The target is a DUF5082 domain-containing protein.

Target sequence: MADIDYALIRRKQNQKYNYQSSKSSKQRKYNENAAKLKRLYKVKSTLQAQKGNANSRHKGIKSYAESSSYSYNWTGNKADRTKNNIRNRIVSSYSTFVKQIDNHLDALCDEITRLENENKRLNGDIFYLGSLINSLTNEIEKLFN

Starting minibinder: MVKFVKKSAEKIKPNLRELLEDIAELIRSPSDDSDSEYLAFIFKELKEIFEKLEELFKEIKEISS

Structure prediction before any mutation:
């Protein structure tokens, strides 16, 4: 009857425990990221809706300013010139506002992609660690028999 | 890039204030009634968008912490 190598079994049990600990840590990070992503998807959807609303109003304000500028070009008086300058500033400022929303949306999408890619890697790591744990479980069983 | 999202938010608020002030100035200028009505509608709509954006920026800040 072959002697049981208890020192080897203990080393493999410690290795298995370390893999289990690593897997648990990666699962917690995965769950943390998944919770953030759920909230970020809702923020993205709402921000996209606000961008759409702002775009529609920018088009309306631009059309309003163009119509008012045509009237100004025929009259040319000082009060009309001042109002036309304000309208043009409003159109320009609104365009800048829409662009800023779009830039913010792009940054948000980059963060979402970063978290999605991290969770893809974590999922692969969790699967791989599971395979190592199963292999060590079988090795330890064989060493008792 | 949470830092970039925060920096972008800081630019929107002052630019939106300037835009609202310009619209308010135009409303106060002598003009026909159709201009005032349309500009008041635009002013109200921008305020609603601003309030929604502030809620979103607060949510992003909380998610990032």
């Amino acid at each position: 009857m072959a002697d049981i190598d208890y020192a080897l079994i203990r080393r493999k049990q410690n290795q298995k425990y370390n893999y289990q600990s690593s897997k648990s840590s990666k699962q917690r990070k995965y769950n943390e990221n998944a919770a953030k992503l759920k909230r970020l998807y809702k923020v993205k959807s709402t921000l996209q809706a606000q961008k759409g609303n702002a775009n529609s109003r920018h088009k309306g304000i631009k059309s309003y300013a163009e119509s008012s500028s045509y009237s100004y070009n025929w009259t040319g008086n000082k009060a009309d010139r001042t109002k036309n300058n304000i309208r043009n500033r409003i159109v320009s400022s609104y365009s800048t506002f829409v662009k800023q929303i779009d830039n913010h949306l792009d940054a948000l999408c980059d963060e979402i992609t970063r978290l999605e890619n991290e969770n893809k890697r974590l999922n692969g790591d969790i699967f791989y660690l599971g395979s190592l744990i199963n292999s060590l479980t079988n090795e330890i069983e064989k060493l008792f028999n | 890039m949470v830092k970039f999202v925060k920096k972008s938010a800081e630019k929107i608020k002052p630019n939106l204030r300037e835009l609202l002030e310009d619209i308010a100035e135009l409303i106060r200028s002598p003009s026909d009634d159709s201009d005032s009505e349309y500009l008041a509608f635009i002013f109200k709509e921008l305020k609603e968008i601003f309030e929604k954006l502030e809620e979103l920026f607060k949510e992003i800040k909380e998610i990032s912490s």

Every structure and outcome here is a computer prediction, and none has been confirmed by experiment.

## Design 1: S64L

We begin with S64L, at the end of the binder's second helix, and the result is predicted to bind more tightly than the start. Serine makes no steady contact here, while leucine reaches the target's Glu111, probably resting on the nonpolar stem of that side chain. The gain comes even though the binder's Val5 stops packing against the target's His104. This becomes the best design so far.

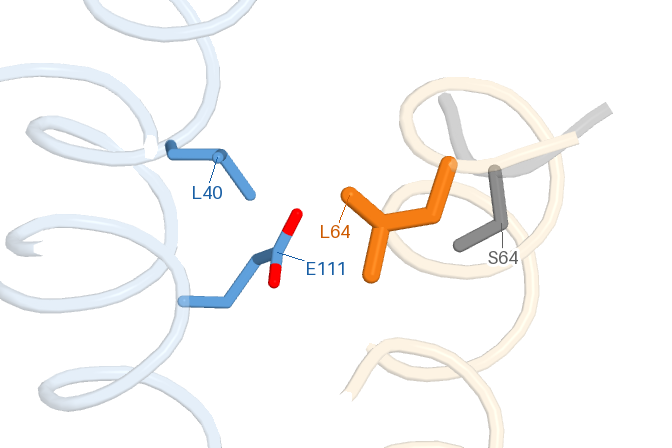
S64L near the target's Leu40 and Glu111, with the old side chain in gray, the new one in orange and target residues in blue. Throughout, dashed lines are the polar contacts of just the one model drawn; the discussion ignores those that don't recur across predictions.

## Design 2: L56I + I63L

Next is L56I + I63L, both in the second helix, and the predicted loss is large. Leu56 normally lies against the target's Val43, Thr46 and Leu47, and Ile63 against its Lys36, Arg39 and Leu40. The variant cannot be placed on the target with confidence. Leucine and isoleucine differ only in branching, so shape may matter here, though we cannot say at which position. Neither mutation is kept.

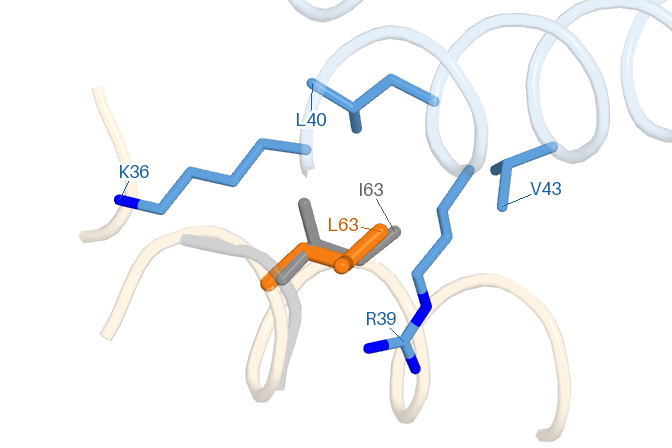
I63L with the target's Lys36, Arg39, Leu40 and Val43.

## Design 3: L19I + K52M

With L19I + K52M, one mutation in each helix, the design is predicted to bind more weakly. Ile19 touches the target's Ser93 and Tyr94, as leucine did. Met52 keeps lysine's contact with the target's Gln50 but lets go of Thr46. Elsewhere, the binder's Leu16 leaves the target's Phe97, and hydrogen bonds from the binder's Val5 and Tyr38 disappear. Either mutation could have shifted the fit, and we drop both.

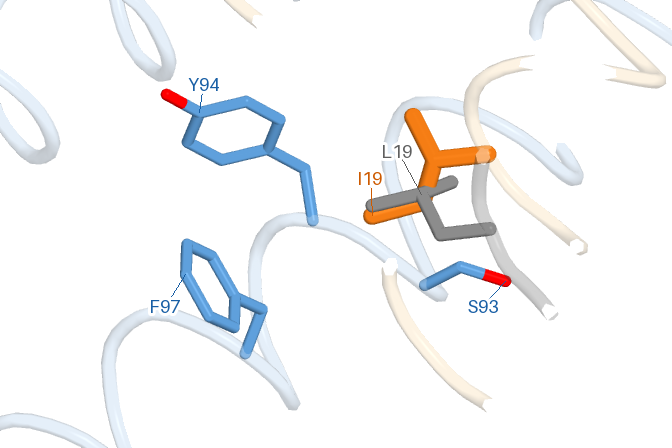
L19I with the target's Ser93, Tyr94 and Phe97.

## Design 4: N15D + D22S

The first-helix pair N15D + D22S brings a predicted loss. Asn15 only grazes the target's Gln100, and aspartate just brushes Thr96 and Gln100. Serine at 22 trades a faint contact with the target's Arg89 for faint ones with Ile86 and Ile90, removing a negative charge near that arginine. Farther off, the salt bridge from the binder's Glu59 to the target's Arg39 goes. These contacts single out neither mutation, and we keep neither.

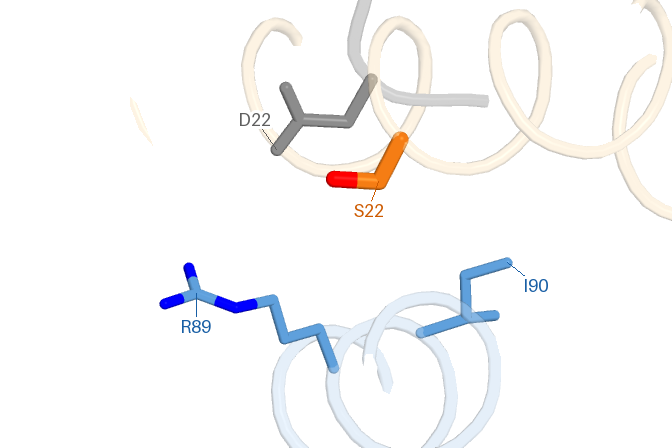
D22S with the target's Arg89 and Ile90.

## Design 5: L56W + L64M

Back in the second helix, L56W + L64M is predicted to bind far more weakly. The leucines met the target's Val43, Thr46 and Leu47 from position 56, and Glu111 from position 64. Now no reliable arrangement of the complex emerges. Tryptophan may be too bulky for its site, but methionine's share is unknown. Both leucines stay.

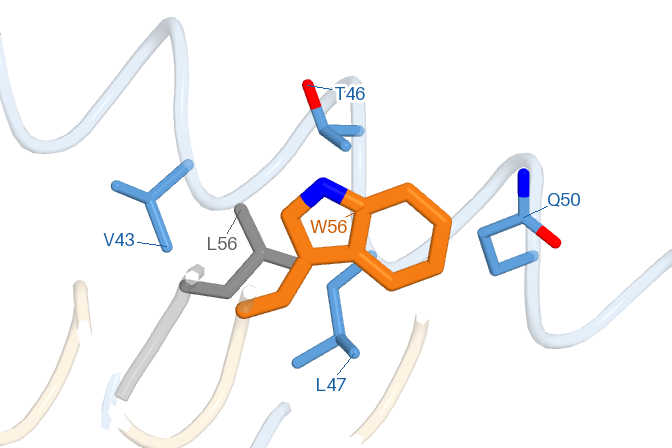
L56W with the target's Val43, Thr46, Leu47 and Gln50.

## Design 6: L16F + E45D

L16F + E45D, one in each helix, leaves predicted binding about the same. Phenylalanine at 16 leans on the target's Phe97, as leucine did, and the shorter aspartate at 45 preserves the salt bridge to the target's Arg57. Some contacts shift elsewhere, notably around the binder's Val5, but both new residues seem to do their predecessors' jobs. The best design so far is unchanged.

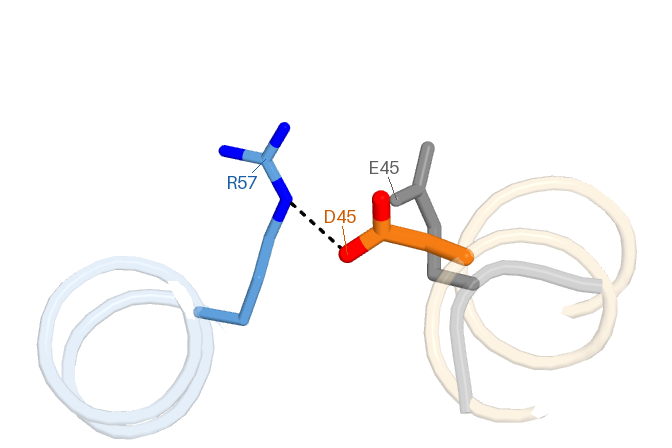
E45D with the target's Arg57.

## Design 7: N15D

On its own, N15D in the first helix is predicted to weaken binding. Aspartate forms a hydrogen bond to the target's Gln100, which asparagine scarcely reached. Meanwhile a backbone hydrogen bond to the target's His104 passes from the binder's Val5 to Ser8. The contacts do not explain the loss, although placing a charge at the interface may cost more than the new bond returns. This mutation could account for the loss in design 4, and Asn15 stays.

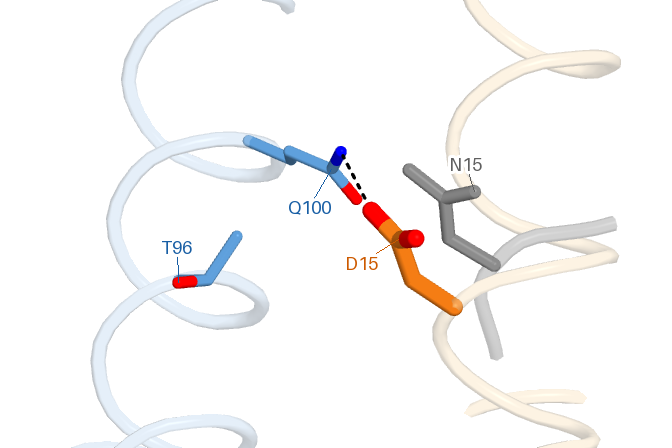
N15D with the target's Thr96 and Gln100.

## Design 8: N15F + Y38Q

For N15F + Y38Q, in the first and second helices, we see a predicted loss. Phenylalanine at 15 spreads over the target's Ser93, Thr96 and Phe97. Tyr38, however, was hydrogen bonding to the backbone of the target's Gly60 and Ile61 while lying against Ile61 and Tyr64, and glutamine retains only the Tyr64 contact. The binder's Val5 also loses its hold. The missing tyrosine bonds are a plausible cause, but the mutations are not separated, and both are discarded.

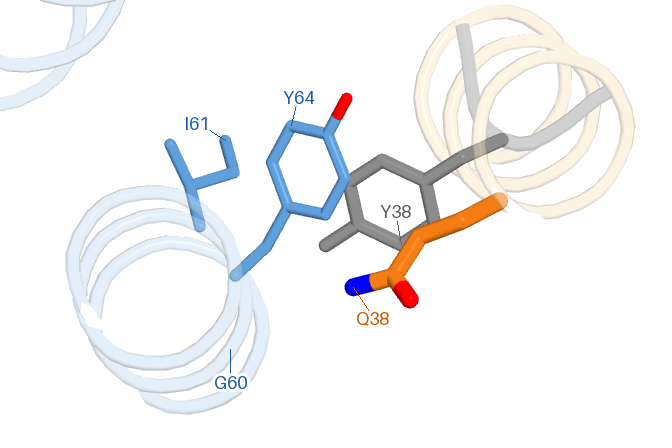
Y38Q with the target's Gly60, Ile61 and Tyr64.

## Design 9: L26R

L26R, late in the first helix, is predicted to bind more weakly. Leucine sits against the target's Ile86 and Ile90, a natural hydrophobic match. Arginine gives up that packing and brings its positive charge close to the target's Arg89. Lost packing and repulsion probably both contribute, so we stay with leucine.

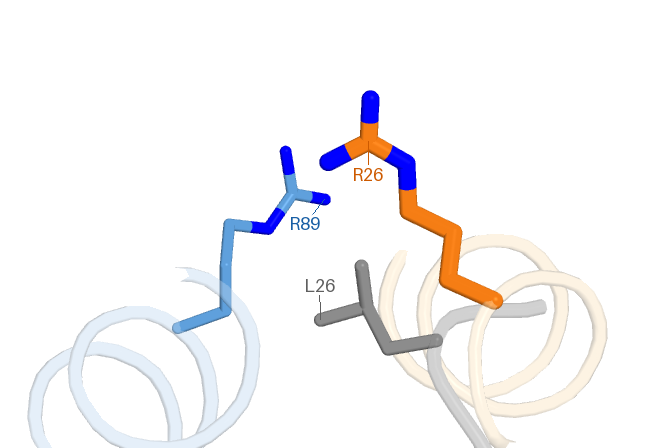
L26R near the target's Arg89, with the old binder laid onto the new pose.

## Design 10: L53Y + I63R

The second-helix mutations L53Y + I63R produce a large predicted loss. Leu53 nestles against the target's Phe97 and Ile101, and Ile63 against its Lys36, Arg39 and Leu40. The variant has no trustworthy placement, so we can only speculate: tyrosine may crowd a hydrophobic site, and arginine may be repelled by the target's positive residues. Neither goes forward.

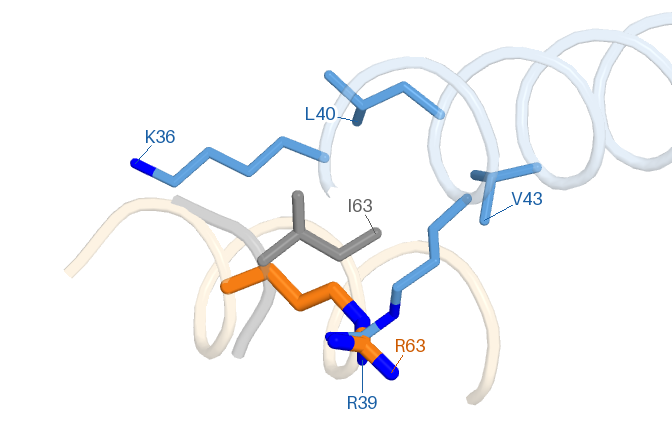
I63R with the target's Lys36, Arg39, Leu40 and Val43, the variant laid onto the earlier design's pose.

## Design 11: E45D

Taken alone, E45D in the second helix makes no real difference to predicted binding. Aspartate, like glutamate, lies against the target's Arg57 and forms a salt bridge with it. Arginine is long and flexible, which may let it meet either acid. The best design so far keeps its glutamate.

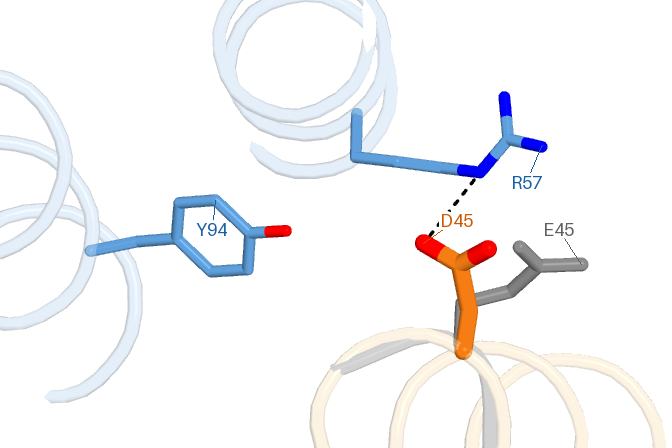
E45D with the target's Arg57 and Tyr94.

## Design 12: Y38W

Y38W, early in the second helix, gives a predicted loss. Tryptophan still contacts the target's Tyr64, but tyrosine's backbone hydrogen bonds to Gly60 and Ile61 are gone, along with its packing against Ile61. A new hydrogen bond from the binder's Asp35 to the target's Tyr64 does not appear to compensate. Glutamine lost the same contacts, which suggests that this site favors a hydroxyl held at the tip of a ring. Tyr38 remains.

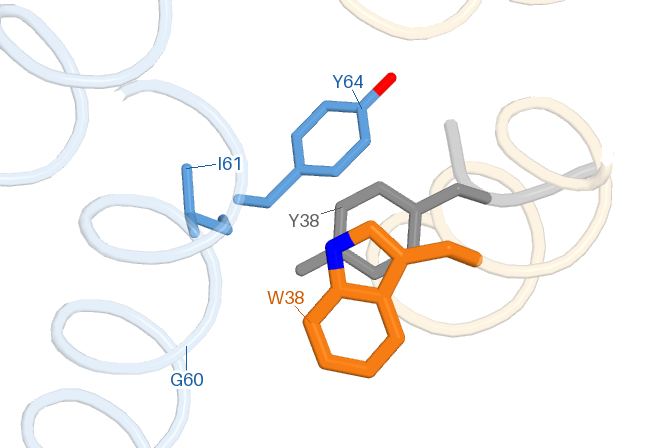
Y38W with the target's Gly60, Ile61 and Tyr64.

## Design 13: V5L + S8T

Near the start of the first helix, V5L + S8T is predicted to bind more tightly. Leucine keeps valine's backbone hydrogen bond to the target's His104 and extends its packing from Ala107 to His104 and Leu108. Threonine keeps serine's hydrogen bond and packing with His104 and also reaches the target's Asn103. Nearby, the binder's Phe4 meets the target's Ala107, and the binder's Lys11 gains a backbone hydrogen bond with the target's Gln100. Slightly larger side chains seem to fill this region better, though the credit belongs to the pair. This is now the best design so far.

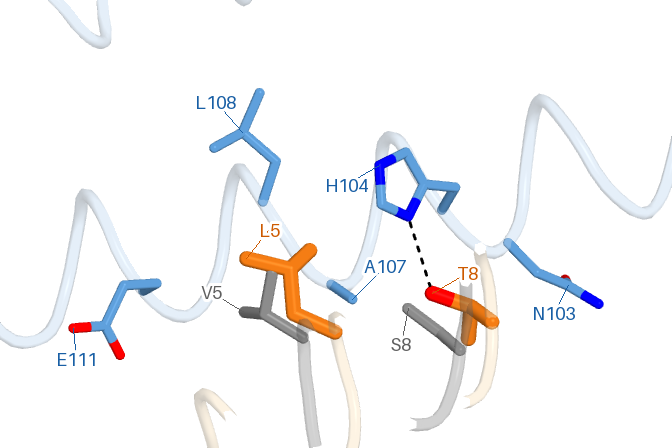
V5L + S8T with the target's Asn103, His104, Ala107, Leu108 and Glu111.

## Design 14: D35N

With D35N, at the start of the second helix, predicted binding holds about steady. Asparagine stays against the target's Tyr64 but gives up aspartate's salt bridge to Arg87, while the binder's Ile42 picks up the target's Arg57. The bridge may be worth little, or the new contact may offset it. We keep Asp35.

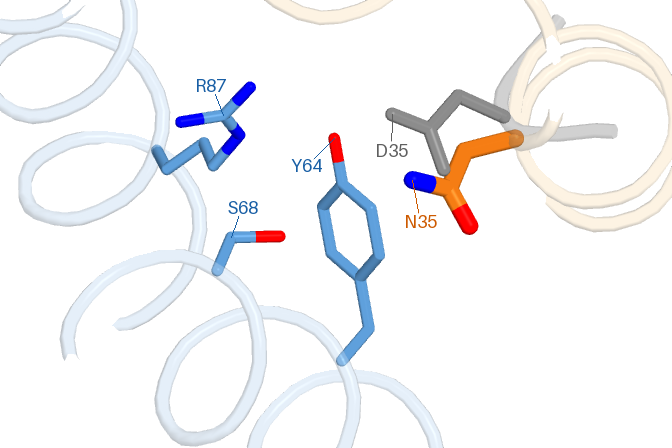
D35N with the target's Tyr64, Ser68 and Arg87.

## Design 15: S31T

S31T, in the loop between the helices, yields neither a clear predicted gain nor a loss. Serine hardly reaches the target's Lys83, whereas threonine rests against it and forms a hydrogen bond. A bond between a loop and a flexible lysine may be worth little when water can serve both partners. The mutation is not carried forward.

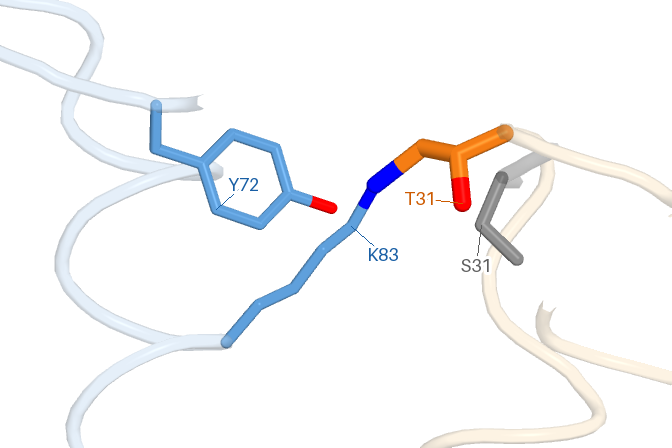
S31T with the target's Tyr72 and Lys83.

## Design 16: L19M + L46E

L19M + L46E changes a leucine in each helix and is predicted to bind much more weakly. Methionine at 19 keeps the target's Ser93 and Tyr94 but trades Ile90 for Phe97. Leu46 lay against the target's Tyr94 and Phe97; glutamate touches and hydrogen bonds to Tyr94 but loses Phe97. Contacts from the binder's Pro30, Phe41 and Lys52 also fall away. Burying a charge in this aromatic patch is the likelier problem, though it is not tested alone. Both leucines are retained.

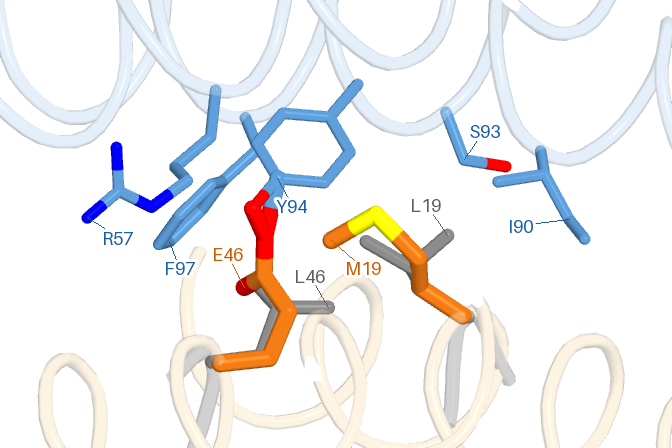
L19M + L46E with the target's Arg57, Ile90, Ser93, Tyr94 and Phe97.

## Design 17: I12T

For I12T, in the first helix, the predicted loss is large. Threonine still touches the target's Phe97 and Gln100, as isoleucine did, but it is smaller and more polar. Up the helix, the binder's Leu5 loses its hydrogen bond to the target's His104 and its contact with Leu108, and the binder's Thr8 leaves the target's Asn103. Isoleucine's hydrophobic bulk may seat this whole stretch, and we keep it.

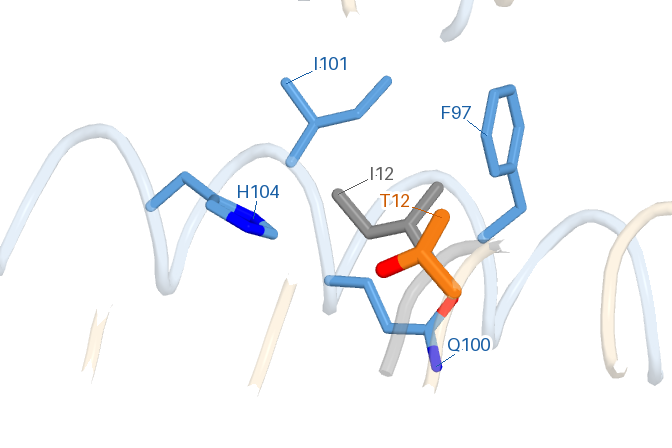
I12T with the target's Phe97, Gln100, Ile101 and His104.

## Design 18: T8N + I60V

T8N + I60V, in the first and second helices, is predicted to bind more weakly. Asparagine only skims the target's Asn103, His104 and Ala107, giving up threonine's packing and its hydrogen bond to His104. Valine at 60 holds on to the target's Val43 but no longer reaches Leu108. Each mutation thins the interface, so either could be responsible, and neither is kept.

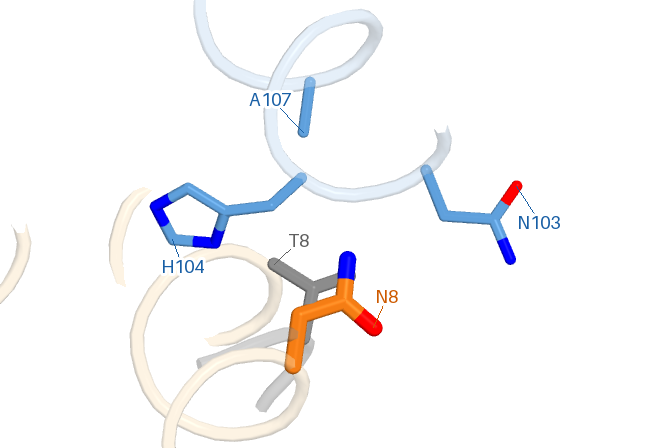
T8N with the target's Asn103, His104 and Ala107.

## Design 19: F4E + E45D

F4E + E45D, one in each helix, gives a predicted gain. Phenylalanine at 4 lay against the target's Ala107, which glutamate only brushes. Aspartate at 45 maintains the salt bridge to the target's Arg57, and the binder's Ile42 now contacts that arginine too. E45D alone was neutral in an earlier background, which hints at F4E or the combination, but the contacts offer no clear explanation. Both mutations are carried forward.

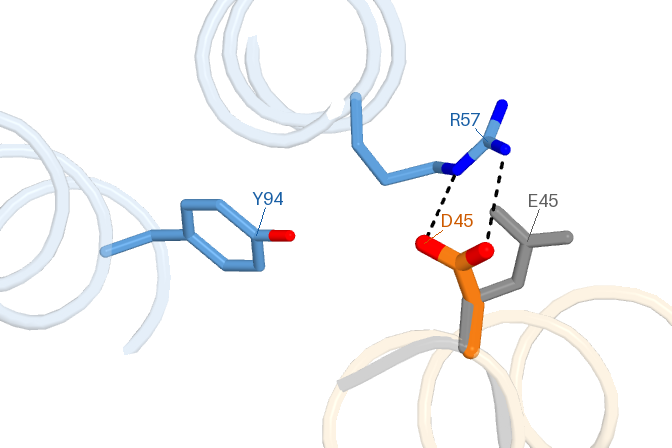
E45D with the target's Arg57 and Tyr94.

## What the target wants

Design 19 is the best overall. It carries F4E + V5L + S8T + E45D + S64L and is predicted to bind far more tightly than the start, with a confidently modelled interface.

Final minibinder: MVKELKKTAEKIKPNLRELLEDIAELIRSPSDDSDSEYLAFIFKDLKEIFEKLEELFKEIKEILS

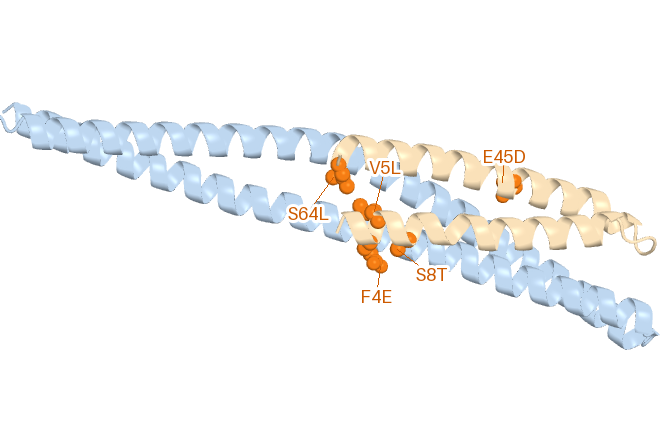
The final complex, with the target in pale blue, the binder in pale orange and side chains that differ from the start as orange spheres.

The predictions favor two helices presenting well-fitted hydrophobic side chains. The binder's Ile12, Leu46, Ile49 and Leu53 gather around the target's Phe97, while its Leu19, Ile23 and Leu26 cover the target's Ile90. The binder's Leu56, Ile60 and Ile63 line the target helix from Lys36 to Leu47. At that end of the interface, the favored additions are leucine at binder position 64, reaching the target's Glu111, and leucine at 5 together with threonine at 8, around the target's His104.

Among polar contacts, the predictions favor tyrosine at binder position 38 for its bonds to the target's backbone, and asparagine over aspartate at 15. Either acid at 45 can pair with the target's Arg57. Position 35 does not seem to need its charge, nor position 4 its aromatic ring.

The predictions argue against a small polar residue at binder position 12 and a positive charge at 26. Less certainly, because these mutations came in pairs, they discourage charge at 46 or 63, bulky rings at 53 or 56, and altered branching at 19, 56 or 63. An extra hydrogen bond alone does not ensure a predicted gain, so preserve the hydrophobic fit first and extend it in small steps.